# Interface edits in a minibinder against a bacterial STAS domain-containing protein

The binder covered a largely helical surface of its target, a bacterial STAS domain-containing protein. This surface mixed hydrophobic side chains with charged and polar ones, and extended into neighbouring loops.

Target sequence: MQPGRILVAGQDGAFVIKLVGDVRLTLCTTLDEFFDEMFSVEGFASVVVDLSDAINVDSTTLGLLAKLAIKAKEKFQFVPLILSTNPDITRVLQSMGFDRVFRIRQEPLLNDEDLGELPVLDASEEGVRERVLEAHRTLMGLSESNHAKFRELVSLLEGQCF

Starting binder, 75 residues: SREKRRKELRQAKKIAEKMVKKLEENPKDDEVHLEIRAIFGVLADYVGVPVKIESNEQLLKEIKKFIKKIEEALR

A model of the two together, with the target as the first chain:
């Protein structure tokens, strides 16, 4: 299985984020920090998330994407685009309610030659735990079905069990 | 601490056992399989038990392996 990578490009306030391979929570800090940088750019206007070369996207990464979409809608008044040509990935997106917060199209990215890879950022175990928690709480907020799906994992992450 | 870690492992085992039951009760449900695959990857990474899941057919086998590794760690 190909290890996960995050490729990005930005020009004139328009950004592309491409996820490649098996994208797991080990990239959550890298992805979340890039979101903060992107949203801070003067003239930020659009983002496209390309999942067409992702083999797997775990629920932490899904939660961070949901967080991205919510902020784009609430602060910048647009609905971001996901490109996904892998039917398994598309099914996960739909089952998690992503059609409520993204426009999803089964098309390849037209121009991906100028993408640059983000470095994997080191983070403390607590920092990763906090981002994983936030991601899953965001997913839980998308629907009652999602709330049920993630309740037990979130309880483990909070250290609350009986 | 050692006791906190053991509590985490017991909780992770319980979650994984419910995943196995759900997969066995829903063997042809692609959405259940993909959903559990996405969550199980996070569970496995969080407790530090690496897994490789390349297909839905391997998912049930890998979750059962994960459970056995936790049982060994709790002995």
């Amino acid at each position: 299985m190909q290890p996960g990578r995050i490729l990005v490009a930005g020009q004139d306030g328009a950004f592309v984020i491409k996820l490649v391979g098996d994208v797991r929570l080990t990239l959550c800090t890298t992805l979340d920090e890039f979101f903060d940088e992107m949203f801070s750019v003067e003239g930020f206007a659009s983002v496209v998330v390309d999942l067409s070369d992702a083999i797997n996207v775990d629920s932490t990464t899904l939660g961070l994407l949901a967080k991205l979409a919510i902020k784009a809608k609430e602060k910048f008044q647009f609905v971001p685009l996901i490109l996904s040509t892998n039917p398994d990935i598309t099914r996960v997106l739909q089952s998690m309610g992503f059609d409520r917060v993204f426009r999803i199209r089964q098309e390849p990215l037209l121009n991906d030659e100028d993408l640059g890879e983000l470095p994997v950022l080191d983070a403390s175990e607590e920092g990763v735990r906090e981002r994983v928690l936030e991601a899953h709480r965001t997913l839980m907020g998308l629907s009652e079905s999602n709330h049920a799906k993630f309740r037990e994992l979130v309880s483990l992450l909070e250290g609350q069990c009986f | 601490s050692r006791e906190k870690r053991r509590k985490e492992l017991r909780q992770a085992k319980k979650i994984a056992e419910k995943m196995v039951k759900k997969l066995e009760e829903n063997p042809k449900d692609d959405e259940v399989h993909l959903e559990i695959r996405a969550i199980f990857g996070v569970l496995a990474d969080y407790v530090g038990v690496p897994v490789k899941i390349e297909s839905n057919e391997q998912l049930l086998k890998e979750i059962k392996k994960f459970i056995k590794k936790i049982e060994e760690a709790l002995r």

The binder's first helix lay against target E152 and L156, while its second ran from target D88 and V92, past D58 and S59, to R24 and L25. All structures and outcomes were computed rather than measured, so the effects on binding, however plausible, remain predictions. Each mutant was made from, and compared with, the best design up to that point, called the parent sequence.

## Q11K/R37E

Binder Q11 rested against target L156 and C161, while binder R37 only grazed target M1 and N56. The mutant ranked worse and was dropped. K11 stayed against target L156 and hydrogen-bonded to S155, but E37 found no steady partner. An acidic residue at 37 may have suited the vicinity of target D88 poorly, although the edits were not separated.

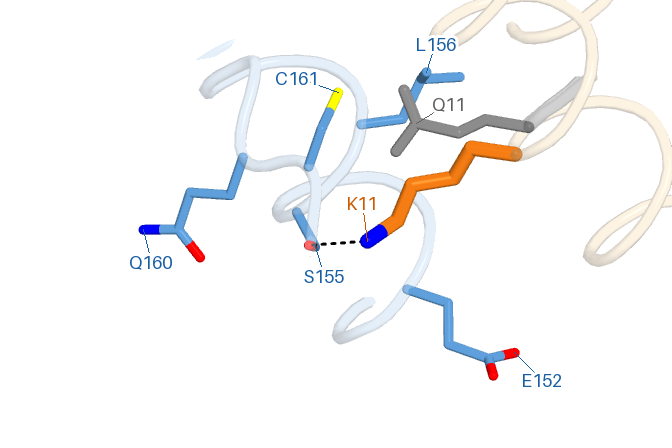
Q11K near target S155, L156 and C161, with the old side chain gray, the new one orange and target residues blue. Here and below, any dashes link polar atoms that lie close in one sampled model; only those that persist from model to model count as bonds in the text.

## L34V

Binder L34, in the second helix, sat against target D88, R91 and V92. Shortening it to valine gave a better predicted binder, which became the parent sequence. V34 kept the same partners, and new contacts formed nearby: binder D30 with target R91, binder E35 with target M96, and binder R37 with the backbone of target I55. The smaller side chain probably let this end of the helix settle more closely.

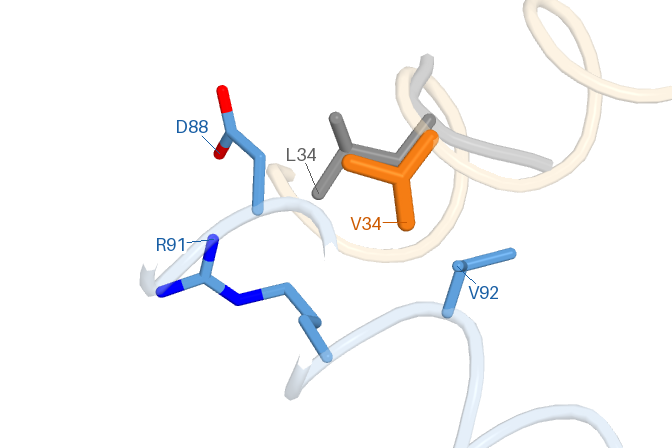
L34V with target D88, R91 and V92.

## K7L/E35F

Binder K7 had marginal contact with target C161, whereas binder E35 hydrogen-bonded to target S95 and formed a salt bridge with K149. This mutant ranked far worse and was discarded. L7 leaned on target C161, and F35 lay against target M96, K149 and F150 without either polar bond. Binder A38 also lost contact with target D58, suggesting that the bulky ring displaced the helix, though K7L may have contributed.

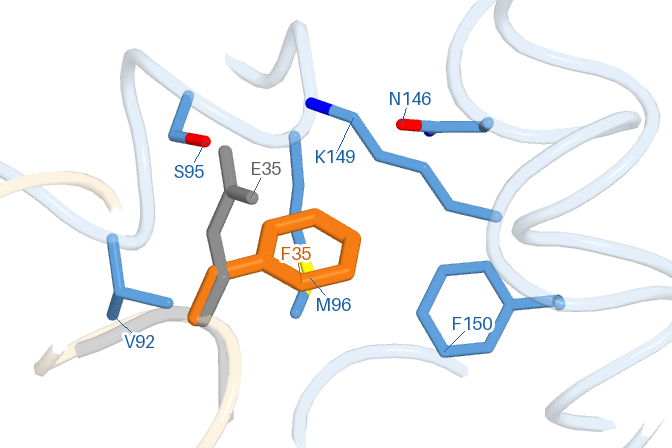
E35F with target S95, M96, K149 and F150.

## V42T/K52E

Binder V42 was seated among target D58, S59, H136 and L153, and K52, in a binder loop, scarcely reached target R24. The pair ranked better, and both edits were carried forward. T42 hydrogen-bonded to target D58, S59 and T60, including the T60 backbone, while E52 touched target M1. Threonine has nearly the shape of valine but carries a hydroxyl, which plausibly satisfied this polar site. The share due to K52E was unresolved.

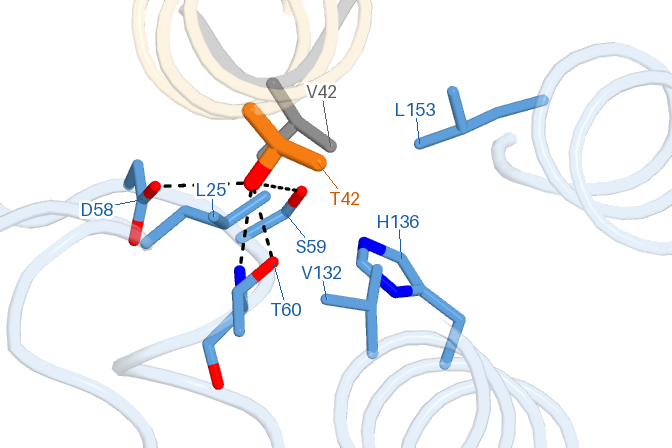
V42T with target D58, S59, T60 and H136.

## E35H/V51D

Binder E35 engaged target S95 and K149, and the backbone of binder loop residue V51 hydrogen-bonded to target R24. The result was a poorer predicted binder, so the parent sequence stood. H35 hydrogen-bonded to target S95 and K149, and D51 formed a salt bridge with target R24. However, binder R37 lost its bonds to target I55 and D88, a disturbance that may have outweighed the new interactions.

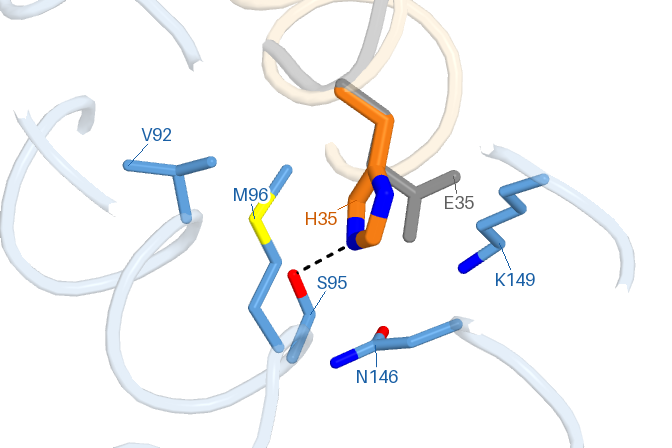
E35H with target S95, M96 and K149.

## V34E/R37Y

Binder V34 contacted target D88, R91 and V92. One turn along, R37 hydrogen-bonded to target N56 and the I55 backbone and paired with D88. The mutant ranked far worse, and neither edit was kept. E34 placed a negative charge beside target D88, while Y37 merely rested against target N56. Charge repulsion and the loss of arginine's polar bonds were both likely costs.

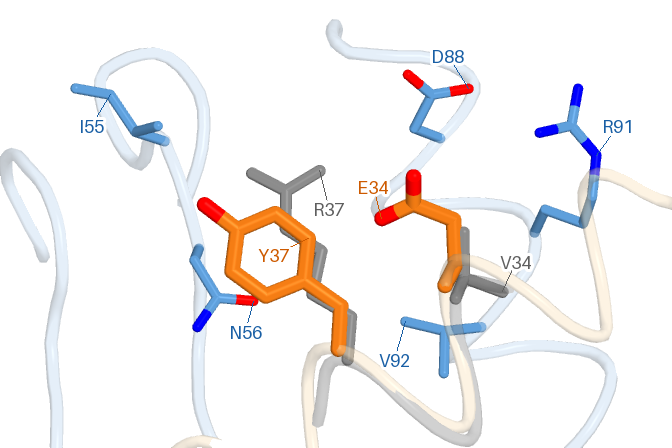
V34E/R37Y with target I55, N56, D88, R91 and V92.

## I39E

Binder I39, in the second helix, lay against target F150. With glutamate there, the design ranked about the same, and the parent sequence was retained. E39 still touched F150, perhaps through its methylene groups, which would have left the charge free to face solvent.

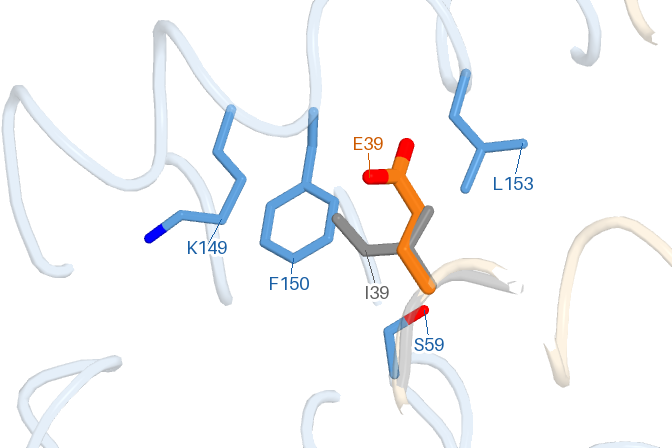
I39E with target K149, F150 and L153.

## R37N/L43M

Binder R37 linked target I55, N56 and D88, and binder L43 touched target L153. Together the edits made a poorer predicted binder and were set aside. M43 preserved the L153 contact, but N37 kept only the hydrogen bond to target N56. Short, neutral asparagine probably could not span the same partners as arginine, although an effect of L43M was not excluded.

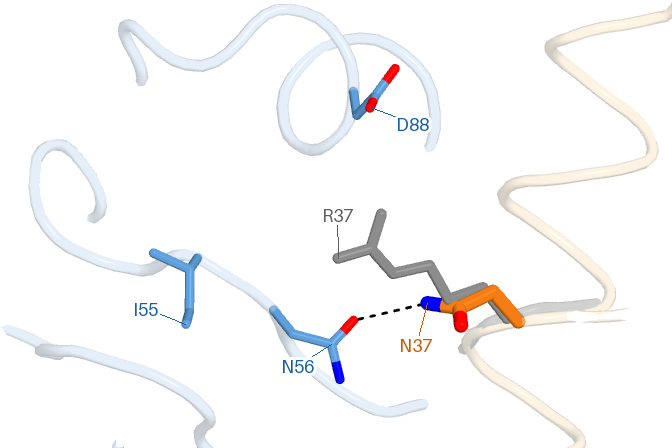
R37N with target I55, N56 and D88.

## I39L

Binder I39, the neighbour of target F150, was next exchanged for its isomer leucine. The ranking was essentially unchanged, and isoleucine stayed. L39 made the same contact. Taken with I39E, this suggested that the position was not very selective for shape or charge.

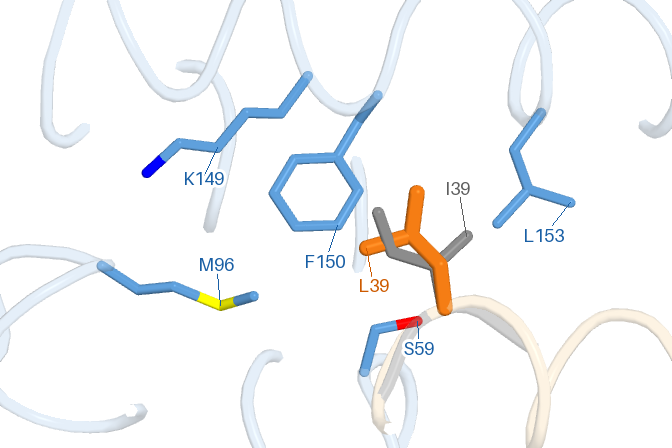
I39L with target M96, F150 and L153.

## V34L/T42V

These edits restored the starting residues at binder V34, beside target D88, R91 and V92, and at binder T42, which bonded to target D58, S59 and T60. The reversion ranked far worse and was abandoned. V42 could not make the hydroxyl's hydrogen bonds. L34 kept its neighbours, but binder D30 lost target R91 and binder R37 lost the target I55 backbone. This mirrored the earlier gains and supported the same explanations.

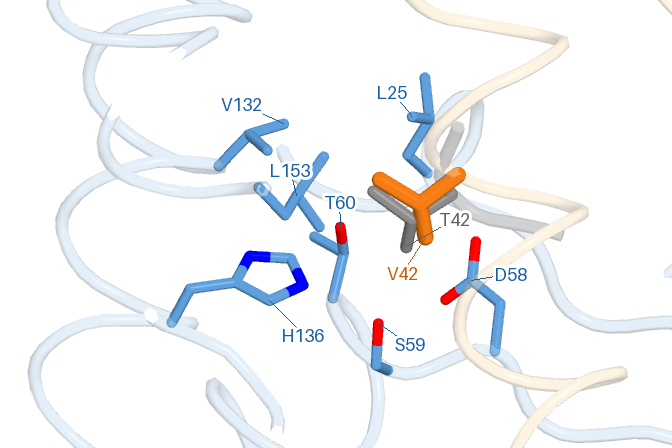
T42V with target D58, S59, T60 and H136.

## A38L/E54D

Binder A38 sat against target D58, close enough for a hydrogen bond between its backbone and that of target S59. Binder loop residue E54 touched target M1. The mutant was a far poorer predicted binder and was not kept. L38 contacted target D58, S59, L62 and M96, but the backbone bond disappeared, and D54 had no stable partner. Binder D30 and E31 also lost contacts, so leucine may have wedged the helix away, though its effect was not isolated.

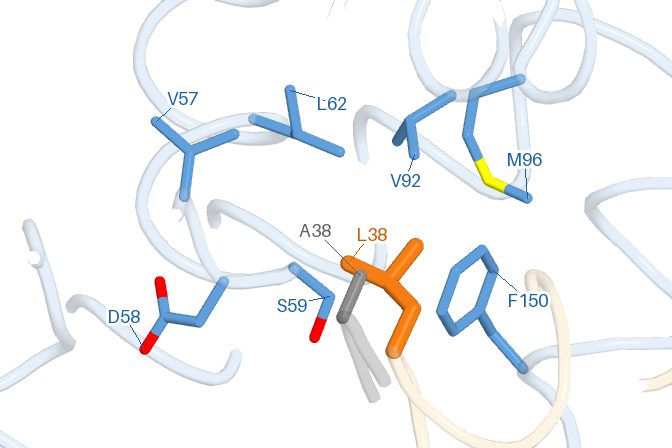
A38L with target D58, S59, L62 and M96.

## Q11W

Binder Q11, in the first helix, lay against target L156 and C161. Tryptophan left the ranking about level and was not adopted. W11 kept both contacts and hydrogen-bonded to the backbone of target E152. Binder E8 gained contact with target L156 while binder I15 lost it, so the large ring seemed to redistribute contacts without net benefit.

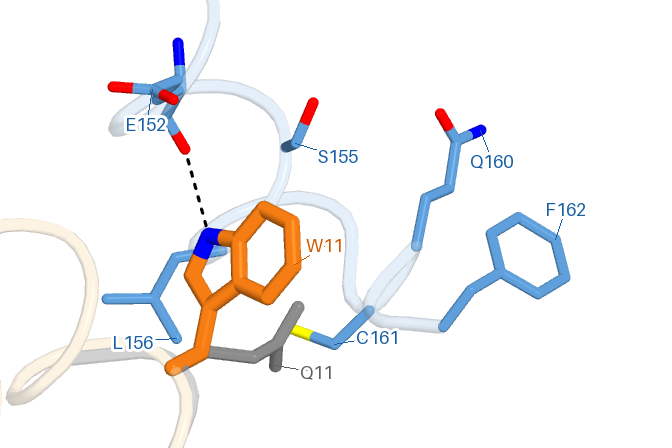
Q11W with target E152, L156 and C161.

## G41L/D45E

Binder G41 hardly reached target R24 and D58. Binder D45 touched target L25 and formed a salt bridge with R24, but lay near the like charge of target D58. This mutant ranked better and became the parent sequence. L41 fitted against target R24, N56 and D58, while E45 kept the salt bridge, reached target T26 and no longer sat close to D58. Filling the gap, relieving repulsion and replacing glycine with a better helix former could each have helped.

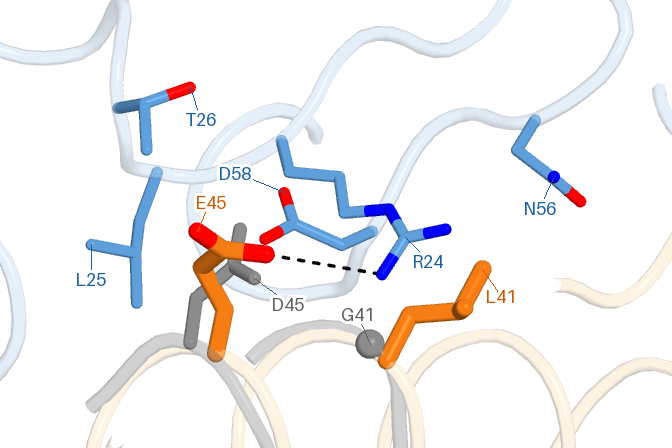
G41L/D45E with target R24, L25, T26, N56 and D58.

## E35A/L41I

Binder E35 held its polar bonds to target S95 and K149, and binder L41 met target R24, N56 and D58. The mutant ranked on a par with the parent sequence, which was retained. I41 kept leucine's partners, while A35 simply touched target K149. Unless the edits offset each other, the polar bonds at 35 were dispensable and either branched side chain served at 41.

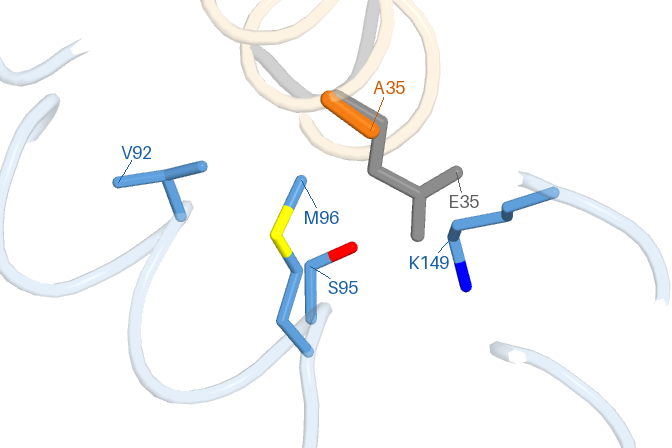
E35A with target S95, M96 and K149.

## T42G

Binder T42 hydrogen-bonded to target D58, S59 and T60 and rested against H136. Removing its side chain produced a poorer predicted binder, so threonine remained. G42 made only faint contact with target D58 and S59, and binder L41 lost target R24. This single edit showed that the side chain mattered to the prediction, probably through both its hydroxyl and its volume.

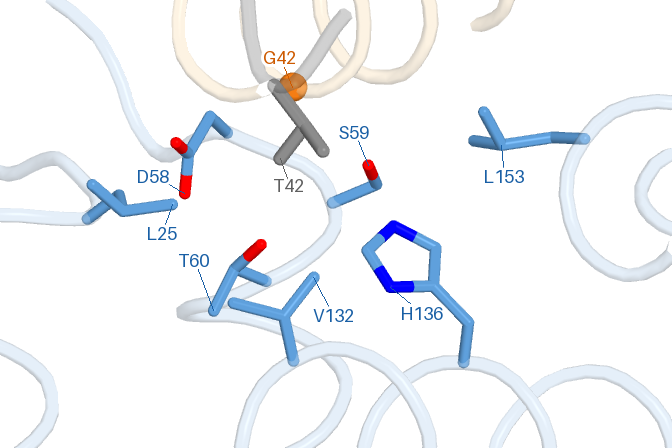
T42G with target D58, S59, T60 and H136.

## E35V/R37M

Binder E35 bonded to target S95 and K149, and binder R37 to target N56 and the I55 backbone. The mutant ranked far worse and was rejected. It could not be placed reliably on the target, so no contacts were available to explain the result. Since alanine had been tolerated at 35, the loss of arginine was a plausible cause, though valine's poor fit to helices may also have mattered.

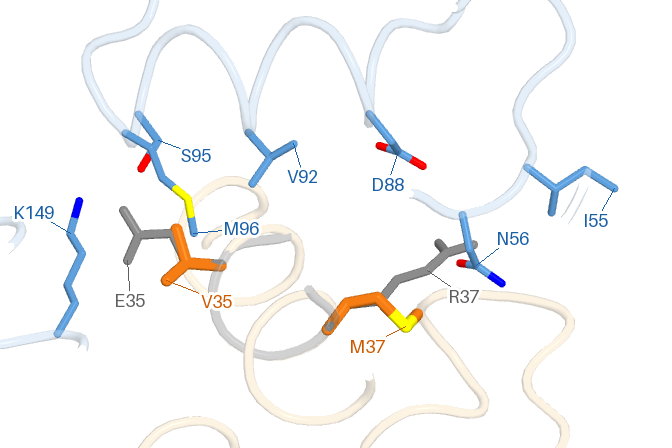
E35V/R37M laid onto the pose of the parent sequence, with target I55, N56, D88, S95 and K149.

## The design carrying L34V/G41L/V42T/D45E/K52E

The best design overall combined these edits. It ranked far better than the starting binder, and its interface was predicted with confidence.

Final sequence: SREKRRKELRQAKKIAEKMVKKLEENPKDDEVHVEIRAIFLTLAEYVGVPVEIESNEQLLKEIKKFIKKIEEALR

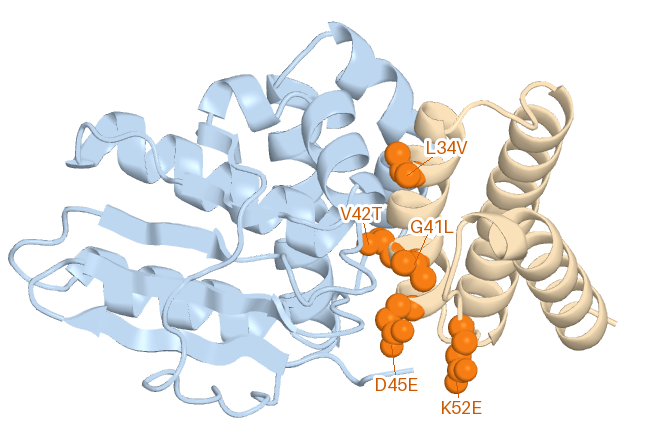
The whole final complex, with the target pale blue, the binder pale orange and side chains that differ from the start as orange spheres.

## What the predictions favored

The binder's second helix carried most of the modelled interface. The predictions favored a compact hydrophobic valine at binder position 34, against target D88, R91 and V92, and threonine at 42, bonding to target D58, S59 and T60. Single edits supported both choices. Paired edits pointed to arginine at binder 37, reaching target I55 and N56, and alanine at 38, where the two backbones met. They also favored leucine or isoleucine at binder 41 together with glutamate at 45, beside target R24.

Binder position 39 accepted glutamate or leucine, 11 accepted tryptophan, and 35 accepted alanine alongside L41I, all without gain. The changes to avoid were leucine at binder 34 and glycine at 42 and, on the less direct evidence of paired edits, valine at 42, an acid facing target D88, bulk at 38, aromatic or β-branched residues at 35, and every tested replacement of binder R37. Overall, the predictions favored a closely seated helix, with small side chains where the target came near and polar groups placed to meet its own.